A binder for this site on the conserved barrel domain protein from Sphingopyxis sp. EG6 faced a problem of mixed chemistry. Nonpolar side chains on the target's helices lay among acidic and basic groups, flanked by loops bearing a proline and a tyrosine. Covering such a surface means burying hydrocarbon without stranding charges away from water.

Target sequence: MASGEVRADVQSDGPSIEEIGDVFGLPRRGPARIVHALAQTGGEVIPDTELCALIGCSMPTLKVYTSEARTALHDLGIKGGINRERGRGYYMRRNAIPSLIQLCATARRGRGTYR

Starting binder, a 92-residue minibinder: SASIFDIFLSLLFLLGRLRRRRSNGDSKKDRKKYKRAHRLIILAYKDYQSGKISAEEFRRRARNAFAEAARDAPREIVQFVLRELSRAEQQQ

Co-folded model of the target and the binder:
Amino acid sequence: MASGEVRADVQSDGPSIEEIGDVFGLPRRGPARIVHALAQTGGEVIPDTELCALIGCSMPTLKVYTSEARTALHDLGIKGGINRERGRGYYMRRNAIPSLIQLCATARRGRGTYR
Amino acid sequence: SASIFDIFLSLLFLLGRLRRRRSNGDSKKDRKKYKRAHRLIILAYKDYQSGKISAEEFRRRARNAFAEAARDAPREIVQFVLRELSRAEQQQ
């Protein structure tokens, strides 16, 4: 995996990192980006080291970011949205992913177009 | 049709959008202001879910929390948000 490679977002209908941050109250990019990444994998485990590389953060910082994101998801009713698989990494439960998508879509629909 | 949950989510989203559109919106003071409003809206929704307050009281508390955080925001943005809330309420 090449560092600094820009990956195009091919899922135009899924929530963006910005939408996730707005809905869940995650102003820092890191936590919102973790949520986005875990949802994109469809429930697969992302290793700690890969998440750190993706976000550009240290392991202690990753723990802070995942804790913050987990709390934010829980506040909106997505329990178990960020799970740790001991010795490997993090994943989002498959049944939480449609809930995340629906929450963001509902919020987007309700706000209308902003000029 | 819009439920109280839909209204709740829309407010959180618009509050986040308002925070991000402000110049230097990452200042410590601004982050505290928007975080407080975000928390108040969540707490109001939890009170609604538990039956402690009515939907009308939820809408009142949520509007007040948003308006307080948006006190110094451009009037156009505030009016847009209030219009969206009225639209969502009518869809119930």

All structures and binding effects described here were computed, and none was measured. Each trial altered the template, meaning the best design up to that point, and was compared with it.

In trial 1, H38M was predicted to impair binding. The histidine, on binder helix 2, had rested against target F24 and G25, whereas the methionine variant could not be placed reliably. A flat ring able to hydrogen bond may have suited this turn better than a flexible thioether.

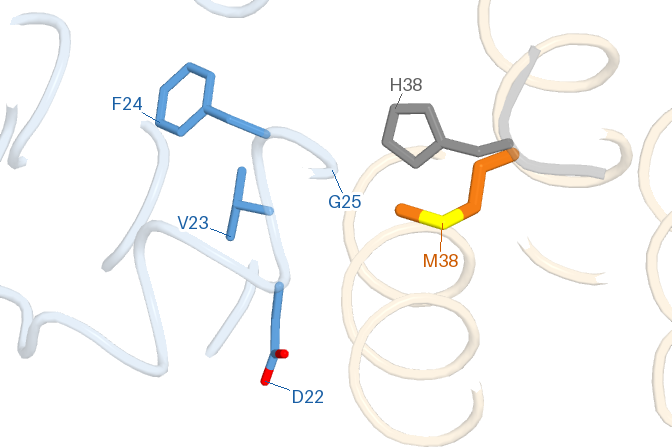
H38M laid onto the earlier pose near target F24 and G25, with the old side chain gray, the new one orange and target residues blue. These views use one predicted model apiece and draw its polar contacts as dashes; only those that persist from model to model count as bonds in the text.

Trial 2 made L9I, which was predicted to be beneficial. On binder helix 1, both isomers met target L103, T106 and A107, and binder R17 gained a contact with target D22. Isoleucine branches closer to the backbone, so a better fit to the same patch was plausible. This variant became the template.

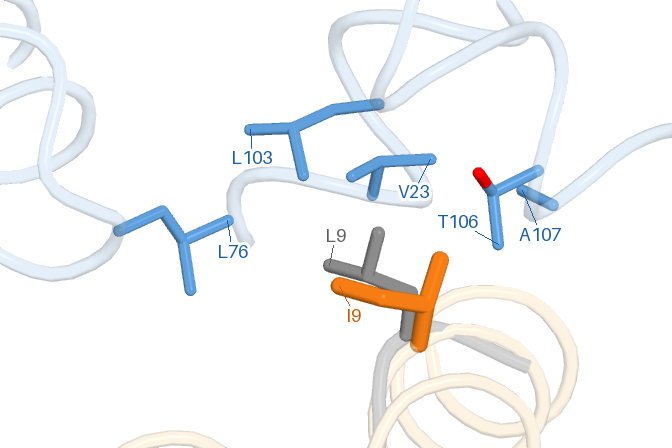
L9I with target V23, L76, L103, T106 and A107.

R19F, in trial 3, was predicted to stabilize the complex greatly. The helix 1 arginine had already touched target P27, but phenylalanine offered the proline an uncharged aromatic face, often a favorable pairing. Binder Y34 also settled against target G25 and P27, although binder R17 left target D22. Better coverage of this loop probably explained the gain, and the substitution was carried forward.

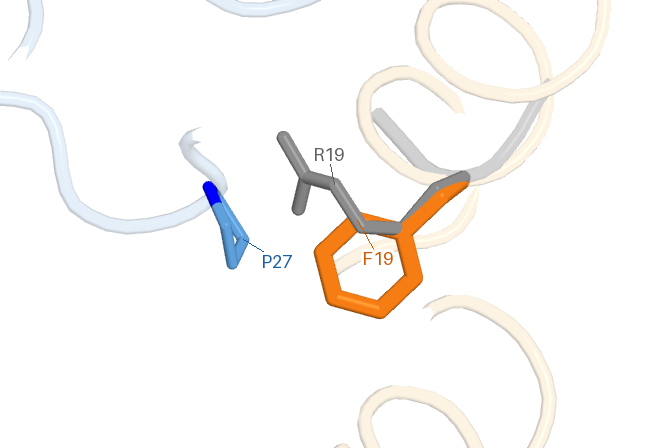
R19F beside target P27, with the old binder laid onto the new pose.

Trial 4 tested R21M, predicted to be neutral. This helix 1 arginine had only grazed target Y114 and R115, and methionine made no lasting contact. Binder I42 also lost touch with target L76. Little seemed to depend on the arginine here, and the template was retained.

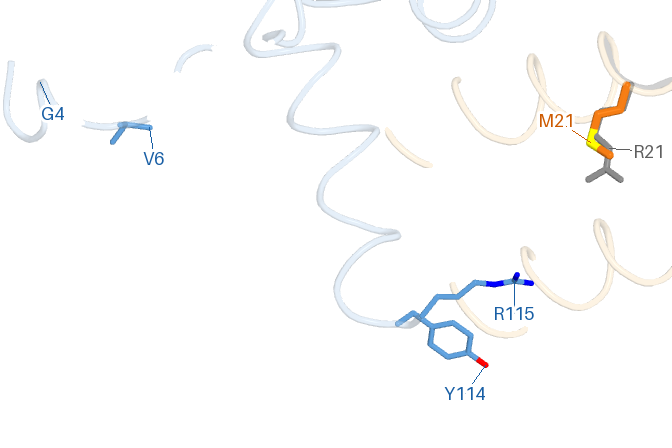
R21M with target G4, V6, Y114 and R115.

In trial 5, R31D/F80Y was predicted to bind much more weakly. On helix 2, aspartate gave up the arginine's contact with target P27, and binder F19 lost the proline too. On helix 4, tyrosine kept target Y114 but lost T113, while binder F13 parted from target E19. Uncovering the proline may have been costly, but the two substitutions could not be judged separately.

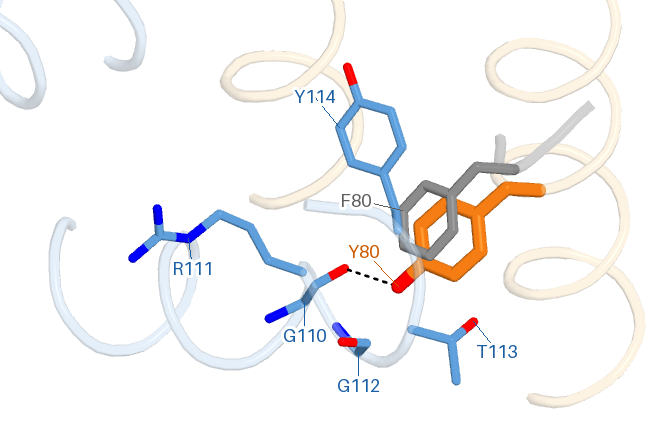
F80Y with target residues G110 through Y114.

L14Y, in trial 6, was predicted to be deleterious. The helix 1 leucine had no persistent partner in the template, whereas tyrosine reached target R111. Binder F13 again lost target E19. The larger ring may have disturbed its neighbor, so an added contact was no guarantee of a better interface.

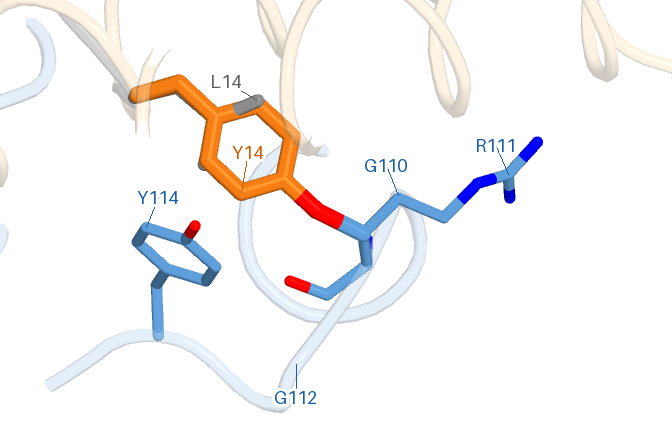
L14Y with target G110, R111, G112 and Y114.

Trial 7 introduced G16S, predicted to destabilize the complex severely. The glycine on helix 1 had just brushed target D22, and with serine no dependable binding arrangement emerged. Glycine usually costs a helix some stability, but here its lack of a side chain may have allowed a close approach.

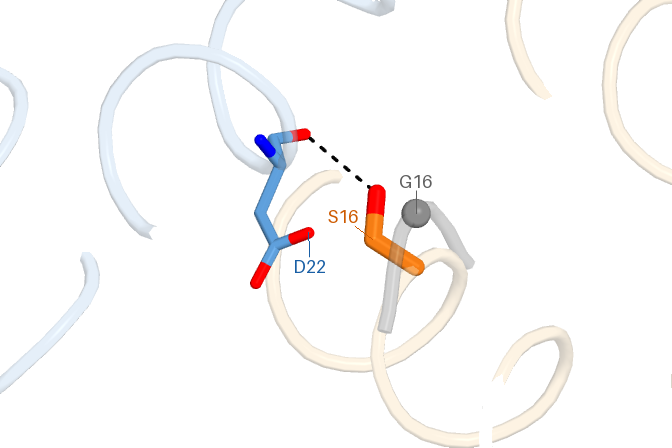
G16S near target D22.

In trial 8, F80N was predicted to impair binding. The helix 4 phenylalanine had lain against target T113 and Y114, and the smaller, polar asparagine held neither. Losing the ring's broad nonpolar surface was the likely cost.

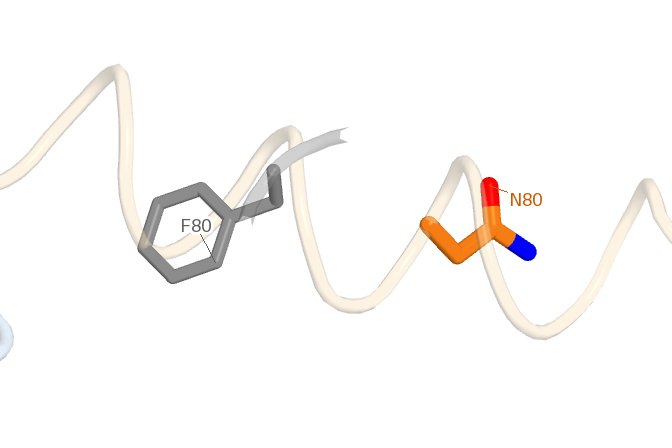
F80N, with the old binder laid onto the new pose and no target residue near enough to draw.

L12F, in trial 9, was predicted to be strongly deleterious. Leucine on helix 1 had met target L76, but the position of the phenylalanine variant was uncertain. Both residues are hydrophobic, which suggested that the rigid ring was too large or poorly shaped for the space.

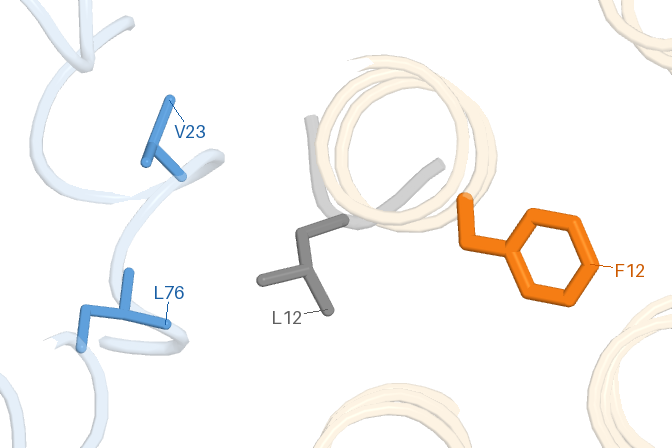
L12F laid onto the earlier pose near target V23 and L76.

Trial 10 combined R31D/E84S and was predicted to impair binding greatly. Binder D31 traded the arginine's contact with target P27 for a salt bridge to target R28. On helix 4, E84 had skimmed target T113, whereas serine touched target Y114. These new contacts evidently did not compensate. R31D was shared with trial 5, which cast suspicion on it without isolating it.

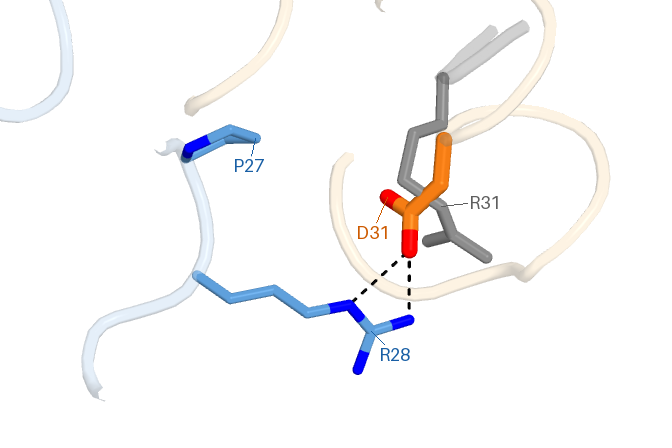
R31D with target P27 and R28.

In trial 11, Y34H was predicted to be neutral. The helix 2 tyrosine had covered target G25 and P27, which histidine reached only lightly, and binder F19 lost the proline. The contacts did not explain why this cost so little. The template stayed unchanged.

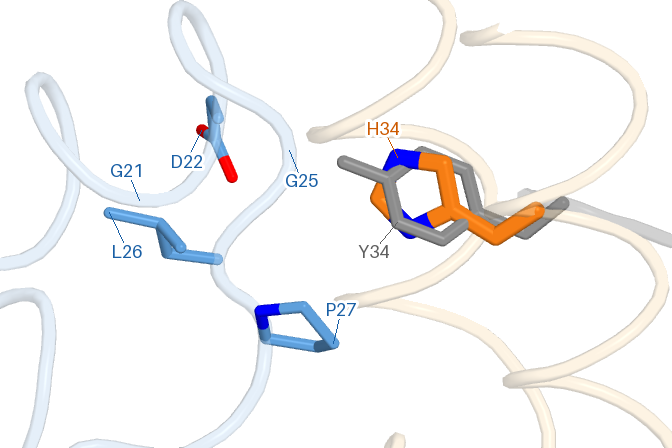
Y34H with target G21, D22, G25, L26 and P27.

F13I, in trial 12, was predicted to bind far more weakly. The helix 1 phenylalanine had spanned target E19, D22, V23, A107 and R111, and isoleucine kept all but E19. Binder D6 lost target T106, while binder H38 gained hydrogen bonds to the backbone of target V23 and G25. These modest shifts did not account for so large a penalty, though branching near the backbone may have fitted poorly.

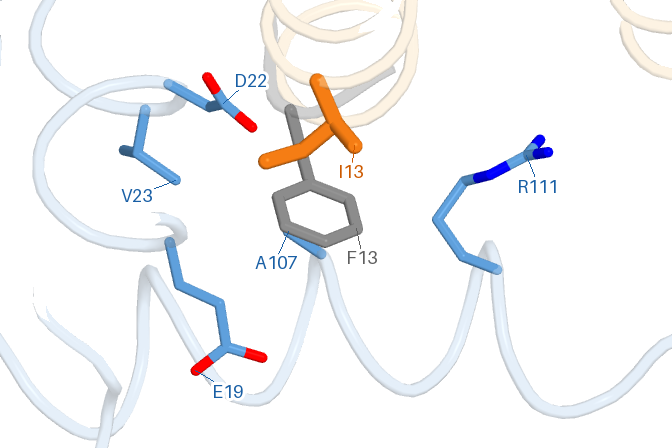
F13I with target E19, D22, V23, A107 and R111.

In trial 13, R20M/R31A was predicted to destabilize the complex greatly. R20, on binder helix 1, had touched target E18 and formed a salt bridge with D22, while binder R31 had lain against target P27. The variant had no trustworthy placement. Methionine could not replace the charge, nor alanine the reach, and either loss might have been responsible.

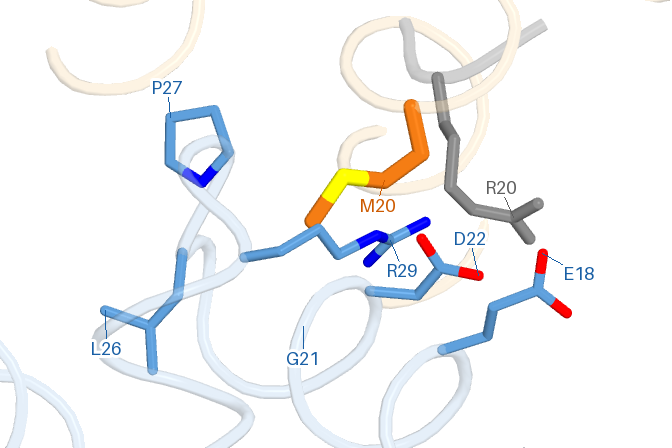
R20M with target E18, G21, D22, L26, P27 and R29.

Trial 14, D6I/I42W, was predicted to be highly deleterious. D6 on binder helix 1 had met target T106, and I42 on helix 2 had met target D75 and L76. How the variant bound was left unresolved. Tryptophan may have crowded its site, but removing the aspartate could also have mattered.

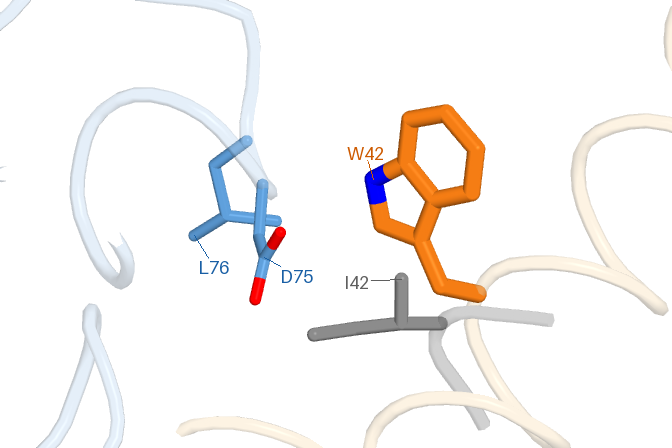
I42W with target D75 and L76.

D6M/K35H, in trial 15, was predicted to impair binding severely. Besides replacing the aspartate next to target T106, it removed a helix 2 lysine that had touched target P27 and hydrogen bonded to the backbone of G25. Again no reliable complex emerged. Histidine may have been too short to make that bond, although its effect was not isolated.

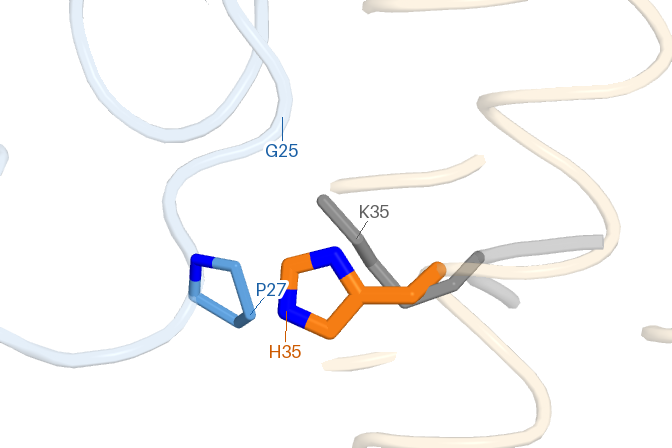
K35H with target G25 and P27.

In trial 16, I9V/L14R was predicted to bind much more weakly. Valine kept target L103 and A107 but lost T106. Binder R14 hydrogen bonded to the backbone of target R111, which the leucine had not reached steadily, and binder H38 to that of target V23. Binder R17 drew away from the like charge of target R111, but binder F13 and F19 lost target E19 and P27, respectively. The lost packing may have outweighed the polar gains.

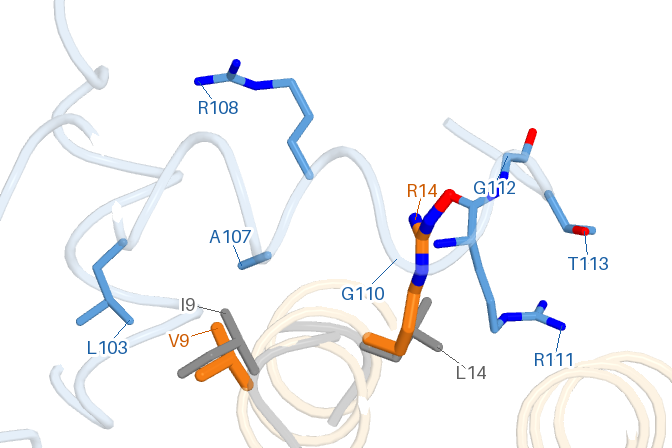
I9V/L14R with target L103, A107, R108 and G110 through T113.

Trial 17 made F13G/E84Q, predicted to improve binding greatly. In place of the phenylalanine's broad contact, glycine only brushed target D22, V23 and A107. Glutamine hydrogen bonded to the backbone of target G110, using an amide donor that the glutamate near target T113 had lacked. Binder I9 reached target L76, binder R17 leaned against target R111, and binder R21 hydrogen bonded to the backbone of target R115. Removing the side chain, unlike exchanging it for isoleucine, may have let helix 1 settle closer, but the credit belonged to the pair. This became the template.

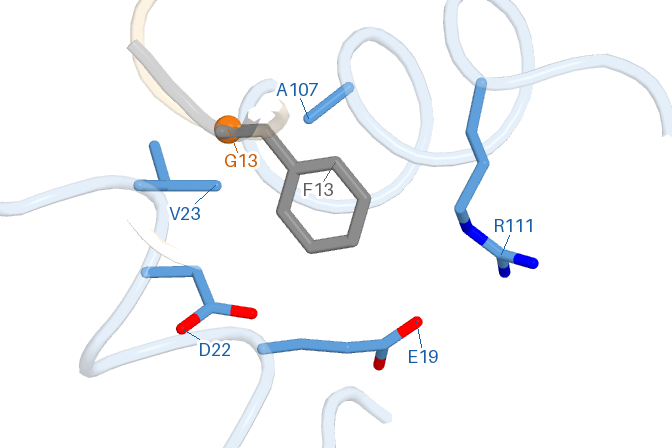
F13G with target E19, D22, V23, A107 and R111.

In trial 18, D6E was predicted to be neutral. Both acids touched target T106, and binder R17 lost some contact with target R115. The position apparently tolerated a longer side chain of the same charge, and the template was kept.

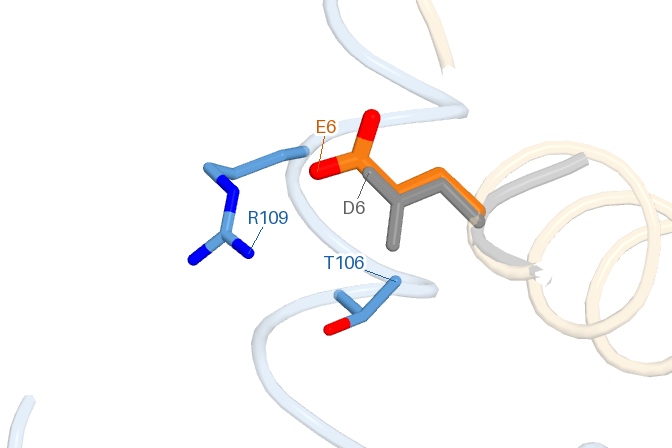
D6E with target T106 and R109.

The best design overall came from trial 17 and carried L9I/F13G/R19F/E84Q. It was predicted to bind far more tightly than the starting binder, with a confidently modelled interface.

Final binder: SASIFDIFISLLGLLGRLFRRRSNGDSKKDRKKYKRAHRLIILAYKDYQSGKISAEEFRRRARNAFAEAARDAPREIVQFVLRQLSRAEQQQ

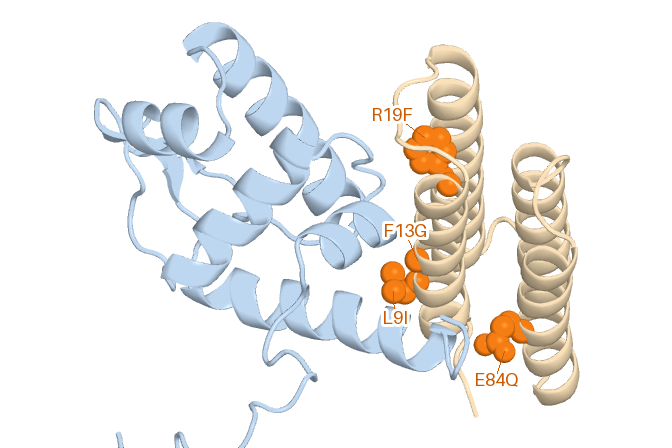
The final complex, with the target pale blue, the binder pale orange and side chains that differ from the start as orange spheres.

Taken together, the predictions favored closely fitted aliphatic residues over the target's nonpolar patch: binder I9 against target L76, L103, T106 and A107, and binder L12 against target L76. They favored aromatic rings at the loops, with binder F19 at target P27, binder H38 at F24 and G25, and binder F80 at Y114. Near target D22 they favored glycine at binder position 16 and, in combination with Q84 bonding to the backbone of target G110, at position 13.

On weaker evidence from paired substitutions, they favored keeping binder R20 for target D22, binder R31 and K35 along the target's P27 loop, binder I42 beside target D75 and L76, and an acid at binder position 6. They disfavored extra bulk at binder positions 12, 14 and 16, isoleucine at 13, and giving up the ring at 38 or 80.